Mutations in a nanobody designed against FliJ

The target is the flagellar protein FliJ from Derxia: MAQSRMTGIPNAAAFSHLIERAADERDNAARALANASLLRDDSRNKVEMLETYRRDYLQRMRDGMERVDGPGALAQFGAFVAKLEGAIKQQTEDYAFREQVVAKARAIVLEAERKLRSLETYVARKEAIADLKAARRESKLNDEFAQRIAMTRLAAAGDHA

The starting nanobody, numbered sequentially along its chain, is: QVQLQESGGGLVQAGGSLRLSCAASGRTSDIDAMGWFRQAPGKEREFVATILWDIDYTYYTDSVKGRFTISRDNAKNTVYLQMNSLKPDDTAVYYCAADDFRRLGSINPLEYDYWGQGTQVTVSS

Structure prediction before any mutation:
Amino acid sequence: MAQSRMTGIPNAAAFSHLIERAADERDNAARALANASLLRDDSRNKVEMLETYRRDYLQRMRDGMERVDGPGALAQFGAFVAKLEGAIKQQTEDYAFREQVVAKARAIVLEAERKLRSLETYVARKEAIADLKAARRESKLNDEFAQRIAMTRLAAAGDHA
Amino acid sequence: QVQLQESGGGLVQAGGSLRLSCAASGRTSDIDAMGWFRQAPGKEREFVATILWDIDYTYYTDSVKGRFTISRDNAKNTVYLQMNSLKPDDTAVYYCAADDFRRLGSINPLEYDYWGQGTQVTVSS
């Protein structure tokens, strides 16, 4: 039955090959989306860790304000906070970049899925048409066979009268 | 294990154009993104543009959007940066960078494993 369905589609090997390639492309797109998502999640985690560190650091400094021993220590504190805020800004920009990469990768998956479904739908329609043609041809042959049997029986009945 | 070779730099008048090339050799099958960075005298190296292999995605820093185009030639393992409407502020050493193995590039130069030697771009008034 599967071979019979495929004979109604010109170059059946080419259609199977096209579906296989489209499925491979969909699988590759899905892997790229998964990788992009992991990198986006890693980047988000880094932002959260830096923000938590900043919060905790500022709290420790507030708790120890009476122990600040002069302008040199205050200047080092300010310089470190500036570097920490710079790192948070840089990591936040990375996260925004990763969000855009995920969005692009997702769009590619959707397009690859659409292409695969379109090919599968096309083949299914061609197989259905081939099945209908085969059924009509079989019905015609059965009618011809029954007609020949009836004519043979009529001829035989006339001979045995 | 990847070697990068930039070319195409030079001196150009403001408003002019240059096309930079970066040829990759060695174990190039693992590269999934390449990018361009630039460094002006006395400044930190900054991101310019990247192109991601697997999803054919390009991304640009704001100051070059609409003027620069990154592209690639798969047959030659080469990435290009077409720079149009050049401004004196674009003057810098331009570096090509590549990452490997599913990192999908980055805007952070510290995330790249492979770098070229740099090519000077000078834009005169």

Nothing here is measured experimentally; all structures and binding effects are computational predictions.

The first mutant, I55L/L104N/G105V, scores far below the starting sequence. In the parent, CDR2 Ile55 rests against target Lys104 and Ile108, while CDR3 Leu104 covers target Asn35, Ala36 and Leu39. The backbones of binder Leu104 and Gly105 hydrogen-bond to target Arg98. A polar asparagine and a branched valine could both disturb this loop, but the mutant cannot be placed reliably on the target.

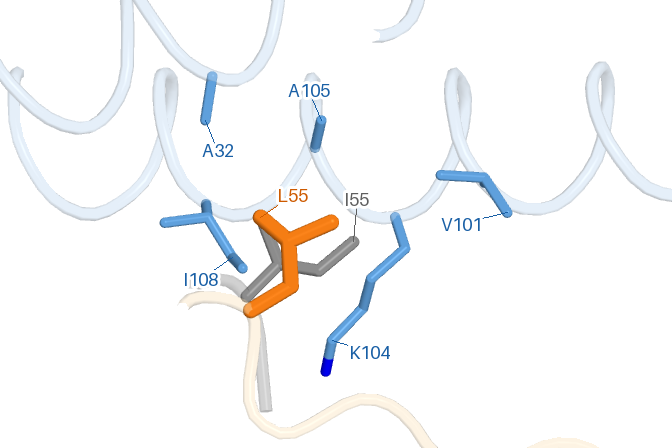
I55L near target Lys104 and Ile108, with the old side chain gray, the new one orange and target residues blue. Here and below, any dashes link polar atoms that lie close in one sampled model; the text counts only contacts that most of the models share.

Y57L/G105S/E111Y is predicted to bind much more weakly and has no dependable binding geometry. It removes CDR2 Tyr57, which hydrogen-bonds to target Gln100 and lies against Val101 and Lys104. It also replaces binder Gly105 and Glu111, the latter only grazing target Lys46 and Arg98. Any of these could contribute.

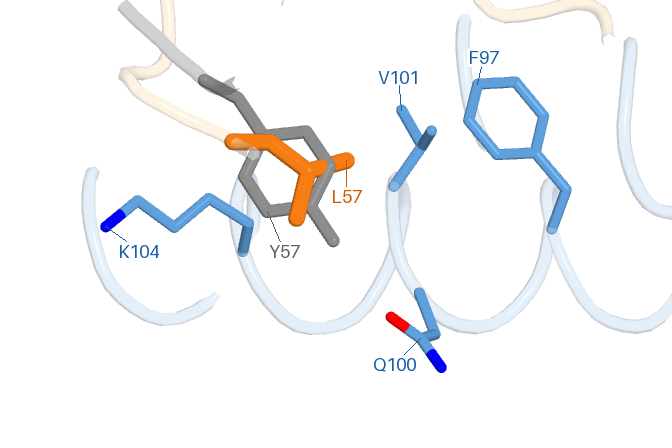
Y57L beside target Phe97, Gln100, Val101 and Lys104.

Predicted affinity is also far lower for R102N/S106T/E111Q, whose position on the target is uncertain. In the parent's CDR3, Arg102 makes a backbone hydrogen bond to target Asn35, while Ser106 and Glu111 make only marginal contact. These contacts do not explain so large a loss.

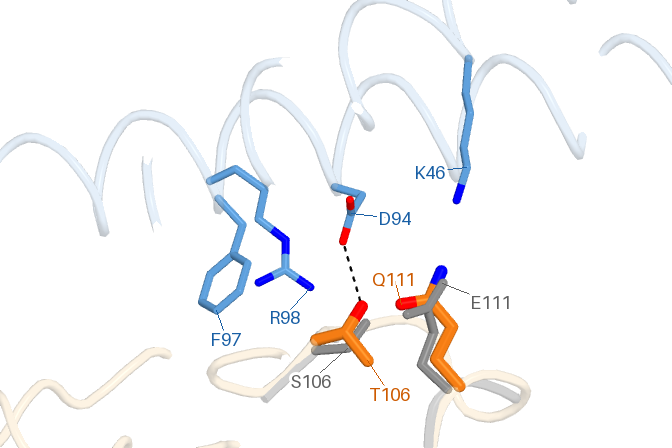
S106T and E111Q with target Lys46, Asp94, Phe97 and Arg98.

R103Q/L104I/I107N scores far below the parent, again without a trustworthy complex. Binder Arg103 normally hydrogen-bonds through its backbone to target Arg98, and Ile107 sits against target Glu93, Asp94 and Phe97. Asparagine would offer that phenyl ring less nonpolar surface, one possible cost among the mutations.

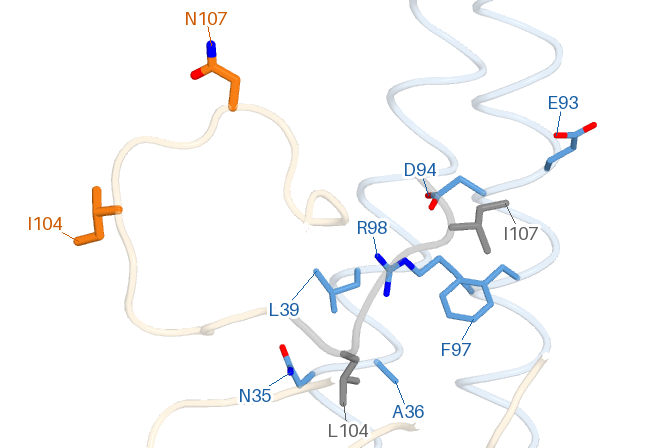
L104I and I107N overlaid on the parent's pose, near target Asn35, Leu39 and Phe97.

With I55V/D56E/R103D, predicted binding is much weaker and the binding mode is unresolved. Valine shortens the binder side chain reaching target Ile108, Asp56 only brushes target Lys104 to begin with, and R103D reverses a CDR3 charge. Their effects cannot be separated.

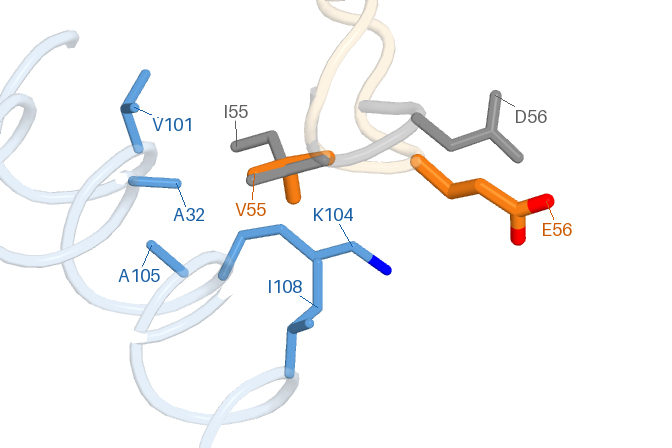
I55V and D56E overlaid on the parent's pose, near target Lys104 and Ile108.

L104I alone has lower predicted affinity. The binder's isoleucine still touches target Asn35, Ala36 and Leu39 and keeps the backbone bond to Arg98, so the contacts give no clear cause. Branching closer to the backbone may suit this loop less well.

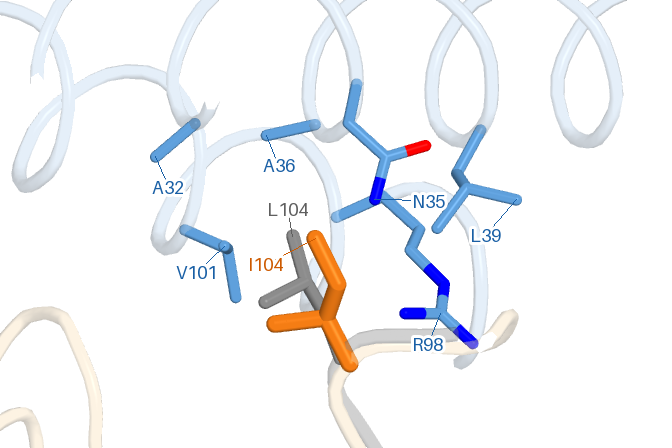
L104I among target Asn35, Ala36, Leu39 and Arg98.

Y57F is predicted to bind more tightly and becomes the parent sequence. Removing the binder's hydroxyl sacrifices the hydrogen bond to target Gln100, but the ring lies against Gln100, Val101 and Lys104. The site seems to value nonpolar contact more, perhaps because an exposed hydrogen bond gains little over bonding to water.

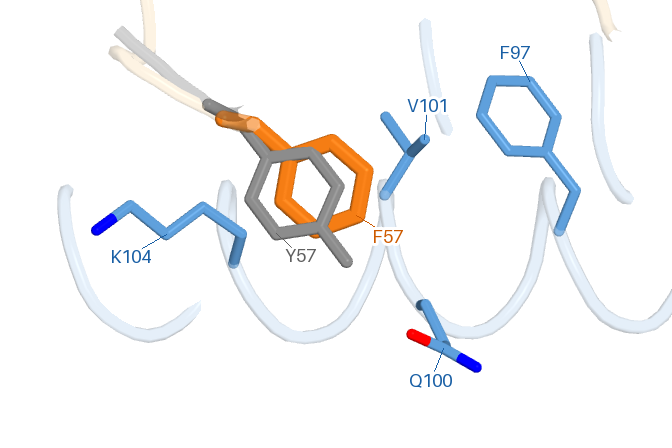
Y57F against target Phe97, Gln100, Val101 and Lys104.

F57W/G105A/I107L scores far below this new parent and yields no reliable complex. It enlarges the binder ring over target Val101, adds a methyl group where the loop backbone meets target Arg98, and reshapes the side chain against target Phe97. Crowding is plausible, though its source is unclear.

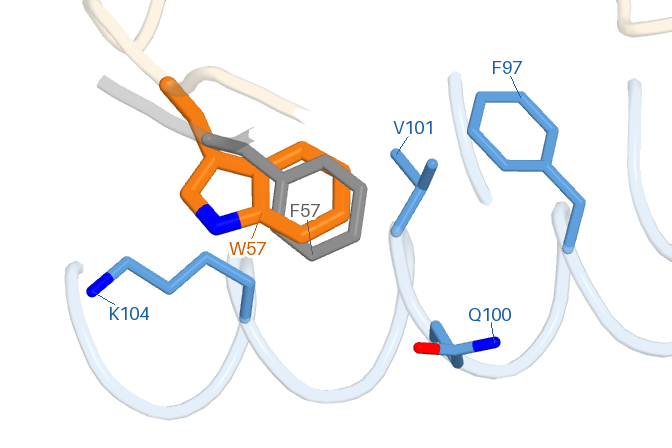
F57W with target Phe97, Gln100, Val101 and Lys104.

Predicted affinity is higher for L52V/D54R/N108R, and all three mutations carry forward into the parent sequence. In CDR3, Asn108 had little contact beyond grazing target Gln90, whereas the longer Arg108 hydrogen-bonds to target Gln91 and lies against Asp94, whose negative charge should suit it. In CDR2, Val52 gives up leucine's contact with target Val101. Arg54 reaches target Ala32 where aspartate made no lasting contact, although it approaches the like-charged target Arg31.

Elsewhere, binder Glu111 gains a salt bridge to target Arg98 while coming close to the similarly negative Asp94, and binder Leu104 loses its backbone bond to Arg98. The predicted gain belongs to the combination.

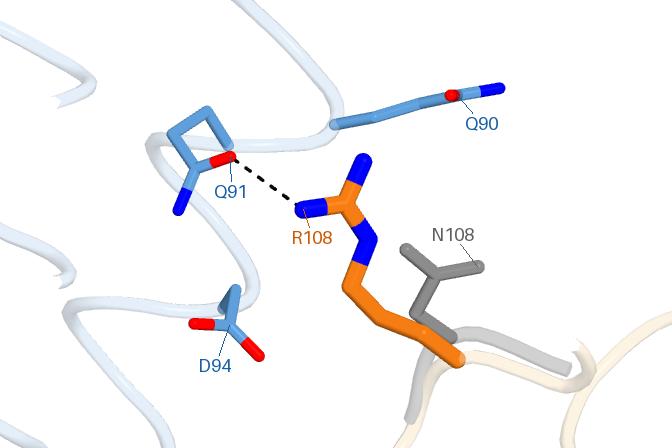
N108R beside target Gln90, Gln91 and Asp94.

R54D/F57Y/R108N is predicted to bind far more weakly. Binder Tyr57 recovers its hydrogen bond to target Gln100, but Asp54 loses target Ala32, and Asn108 trades target Gln91 and Asp94 for a glancing touch of Gln90. This is the starting sequence with only L52V retained, suggesting that the valine is not enough to account for the earlier gain.

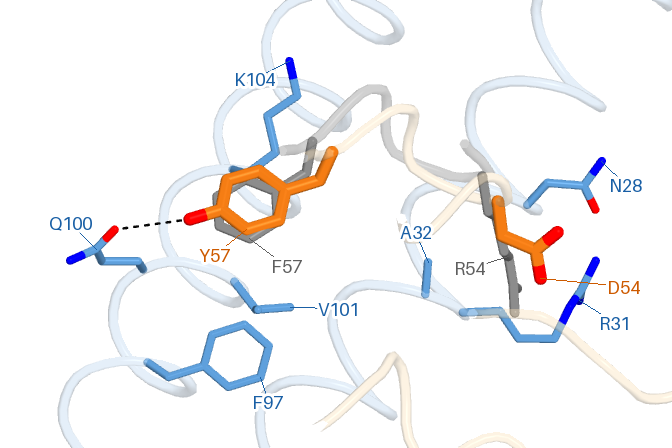
F57Y and R54D with target Arg31, Ala32, Gln100 and Val101.

Predicted binding is much weaker for F57L/R102S/L104Q, which cannot be positioned with confidence. In the parent, binder Phe57 now spans target Phe97, Gln100, Val101 and Lys104, and binder Leu104 touches target Asn35, Ala36 and Val101. Shrinking one and making the other polar may erode both patches, while R102S also alters the residue whose backbone meets target Asn35.

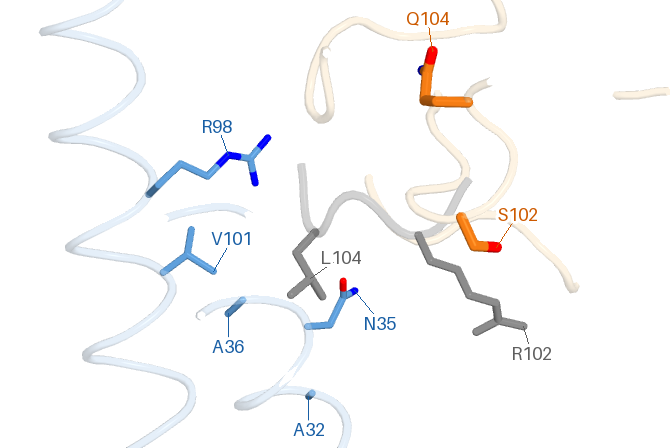
L104Q and R102S overlaid on the parent's pose, near target Asn35, Ala36 and Val101.

I107W scores far below the parent. The binder's tryptophan keeps isoleucine's contacts with target Glu93, Asp94 and Phe97, adds Gln90 and hydrogen-bonds to Asp94; binder Ile55 also picks up target Ala105. These extra contacts do not explain the loss. The bulky ring may be awkward to accommodate in this partly acidic site.

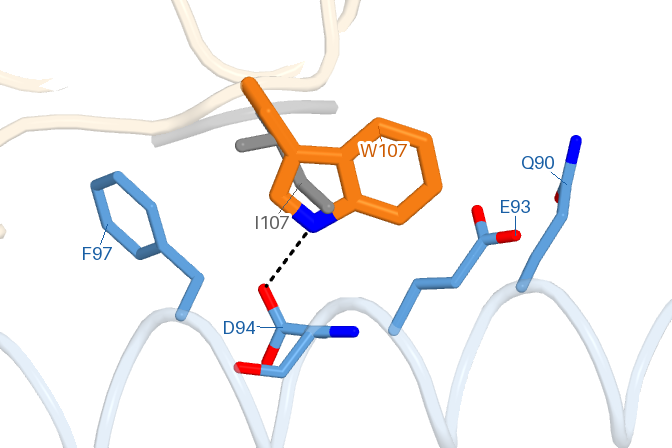
I107W against target Gln90, Glu93, Asp94 and Phe97.

For Y59F/G105F/R108H, predicted affinity is far lower and no credible binding mode emerges. Binder Tyr59, which contacts target Phe97 and Gln100, loses its hydroxyl, and histidine is shorter and less often charged than the arginine reaching target Gln91. A ring in place of binder Gly105 could also obstruct the approach to target Arg98. Every mutant replacing that glycine scores poorly, though always with other mutations present.

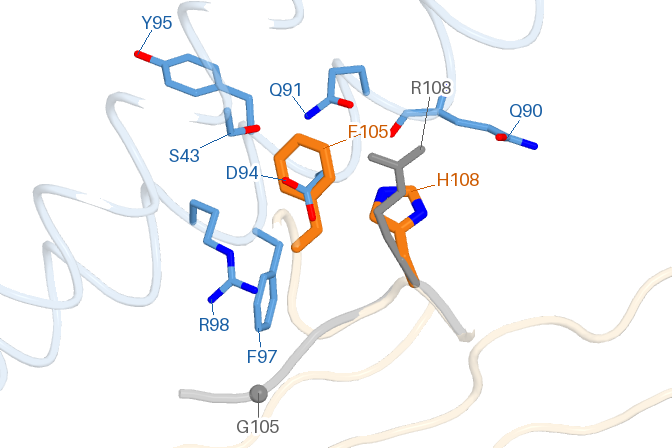
G105F and R108H overlaid on the parent's pose, near target Gln91, Asp94, Phe97 and Arg98.

F57S is predicted to bind much more weakly. The binder's serine retains only target Lys104, losing Phe97, Gln100 and Val101. Together with phenylalanine's advantage over tyrosine, this suggests that the position needs broad nonpolar coverage, for which a hydroxyl is no substitute.

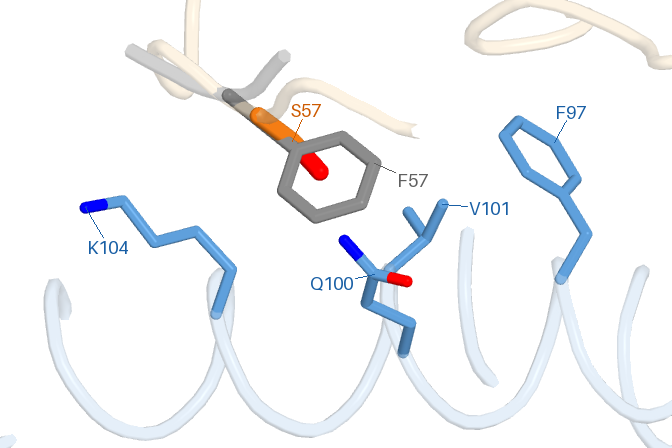
F57S beside target Phe97, Gln100, Val101 and Lys104.

R54W lowers predicted affinity. The binder's tryptophan removes the like-charge pairing with target Arg31, keeps Ala32 and adds Ala29 and Ile108. On contacts alone that looks favorable, so the reason is unclear; a flexible, charged side chain may simply suit this position better.

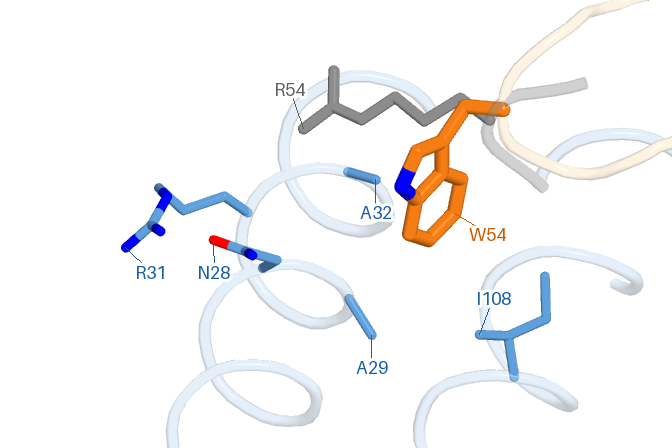
R54W near target Ala29, Arg31, Ala32 and Ile108.

L104K scores far below the parent, with no reliable placement on the target. The binder's leucine occupies a largely nonpolar spot by target Ala36 and Val101, next to Asn35. Lysine would bring a positive charge there, close to target Arg98, which probably explains the penalty.

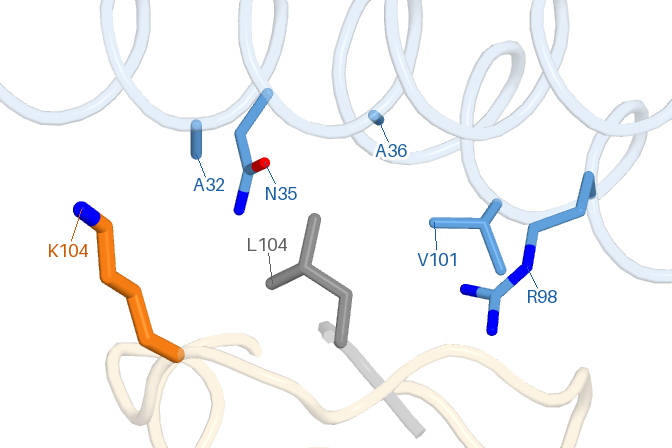
L104K overlaid on the parent's pose, among target Asn35, Ala36, Arg98 and Val101.

Predicted binding is weaker for F57M/R103K/L104I. Binder Met57 touches the same target residues as phenylalanine, Lys103 keeps the backbone bond to target Arg98, and Ile104 adds target Leu39. Binder Ile55 also gains target Val101 and Ala105. The contacts do not account for the decline, but L104I was unfavorable alone in an earlier parent and may contribute here.

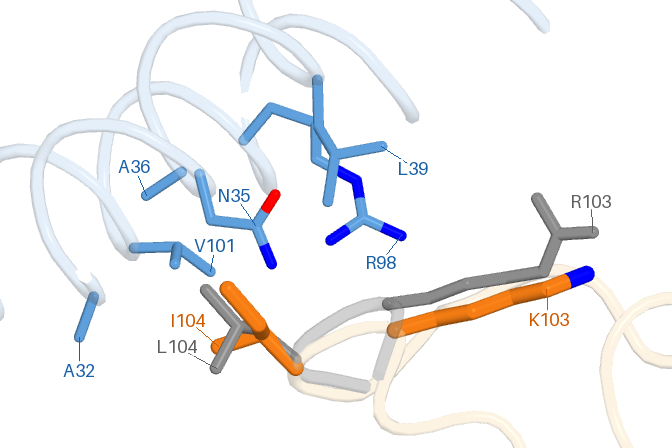
L104I and R103K with target Asn35, Ala36, Leu39, Arg98 and Val101.

The best design overall carries L52V/D54R/Y57F/N108R. It scores far above the starting nanobody, and its modelled interface is of moderate confidence.

Its sequence is: QVQLQESGGGLVQAGGSLRLSCAASGRTSDIDAMGWFRQAPGKEREFVATIVWRIDFTYYTDSVKGRFTISRDNAKNTVYLQMNSLKPDDTAVYYCAADDFRRLGSIRPLEYDYWGQGTQVTVSS

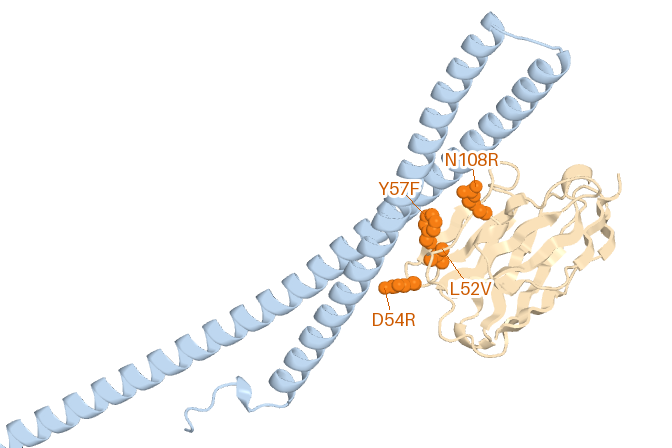
The final complex, with the target pale blue, the binder pale orange and side chains that differ from the start as orange spheres.

The predictions favor a binder that covers the nonpolar parts of this helical surface with closely fitting side chains. In CDR2, that means phenylalanine at 57 across target Phe97, Gln100, Val101 and Lys104, flanked by binder Thr50, Ile55 and Tyr59. In CDR3, it means leucine at 104 against target Asn35, Ala36 and Val101, and isoleucine at 107 against target Phe97.

The favored polar contacts run from the backbone of binder Arg102 to target Asn35, and from the backbones of binder Arg103 and Gly105 to target Arg98, which also pairs with binder Glu111. Arginines at binder 54 and 108 reach target Ala32 and Gln91, respectively, though their benefit is seen only in combination.

The predictions argue against serine or tyrosine at binder 57, lysine or isoleucine at 104, tryptophan at 54 or 107 and, less certainly, any replacement of Gly105. On this target, added contacts or hydrogen bonds do not by themselves mean stronger predicted binding.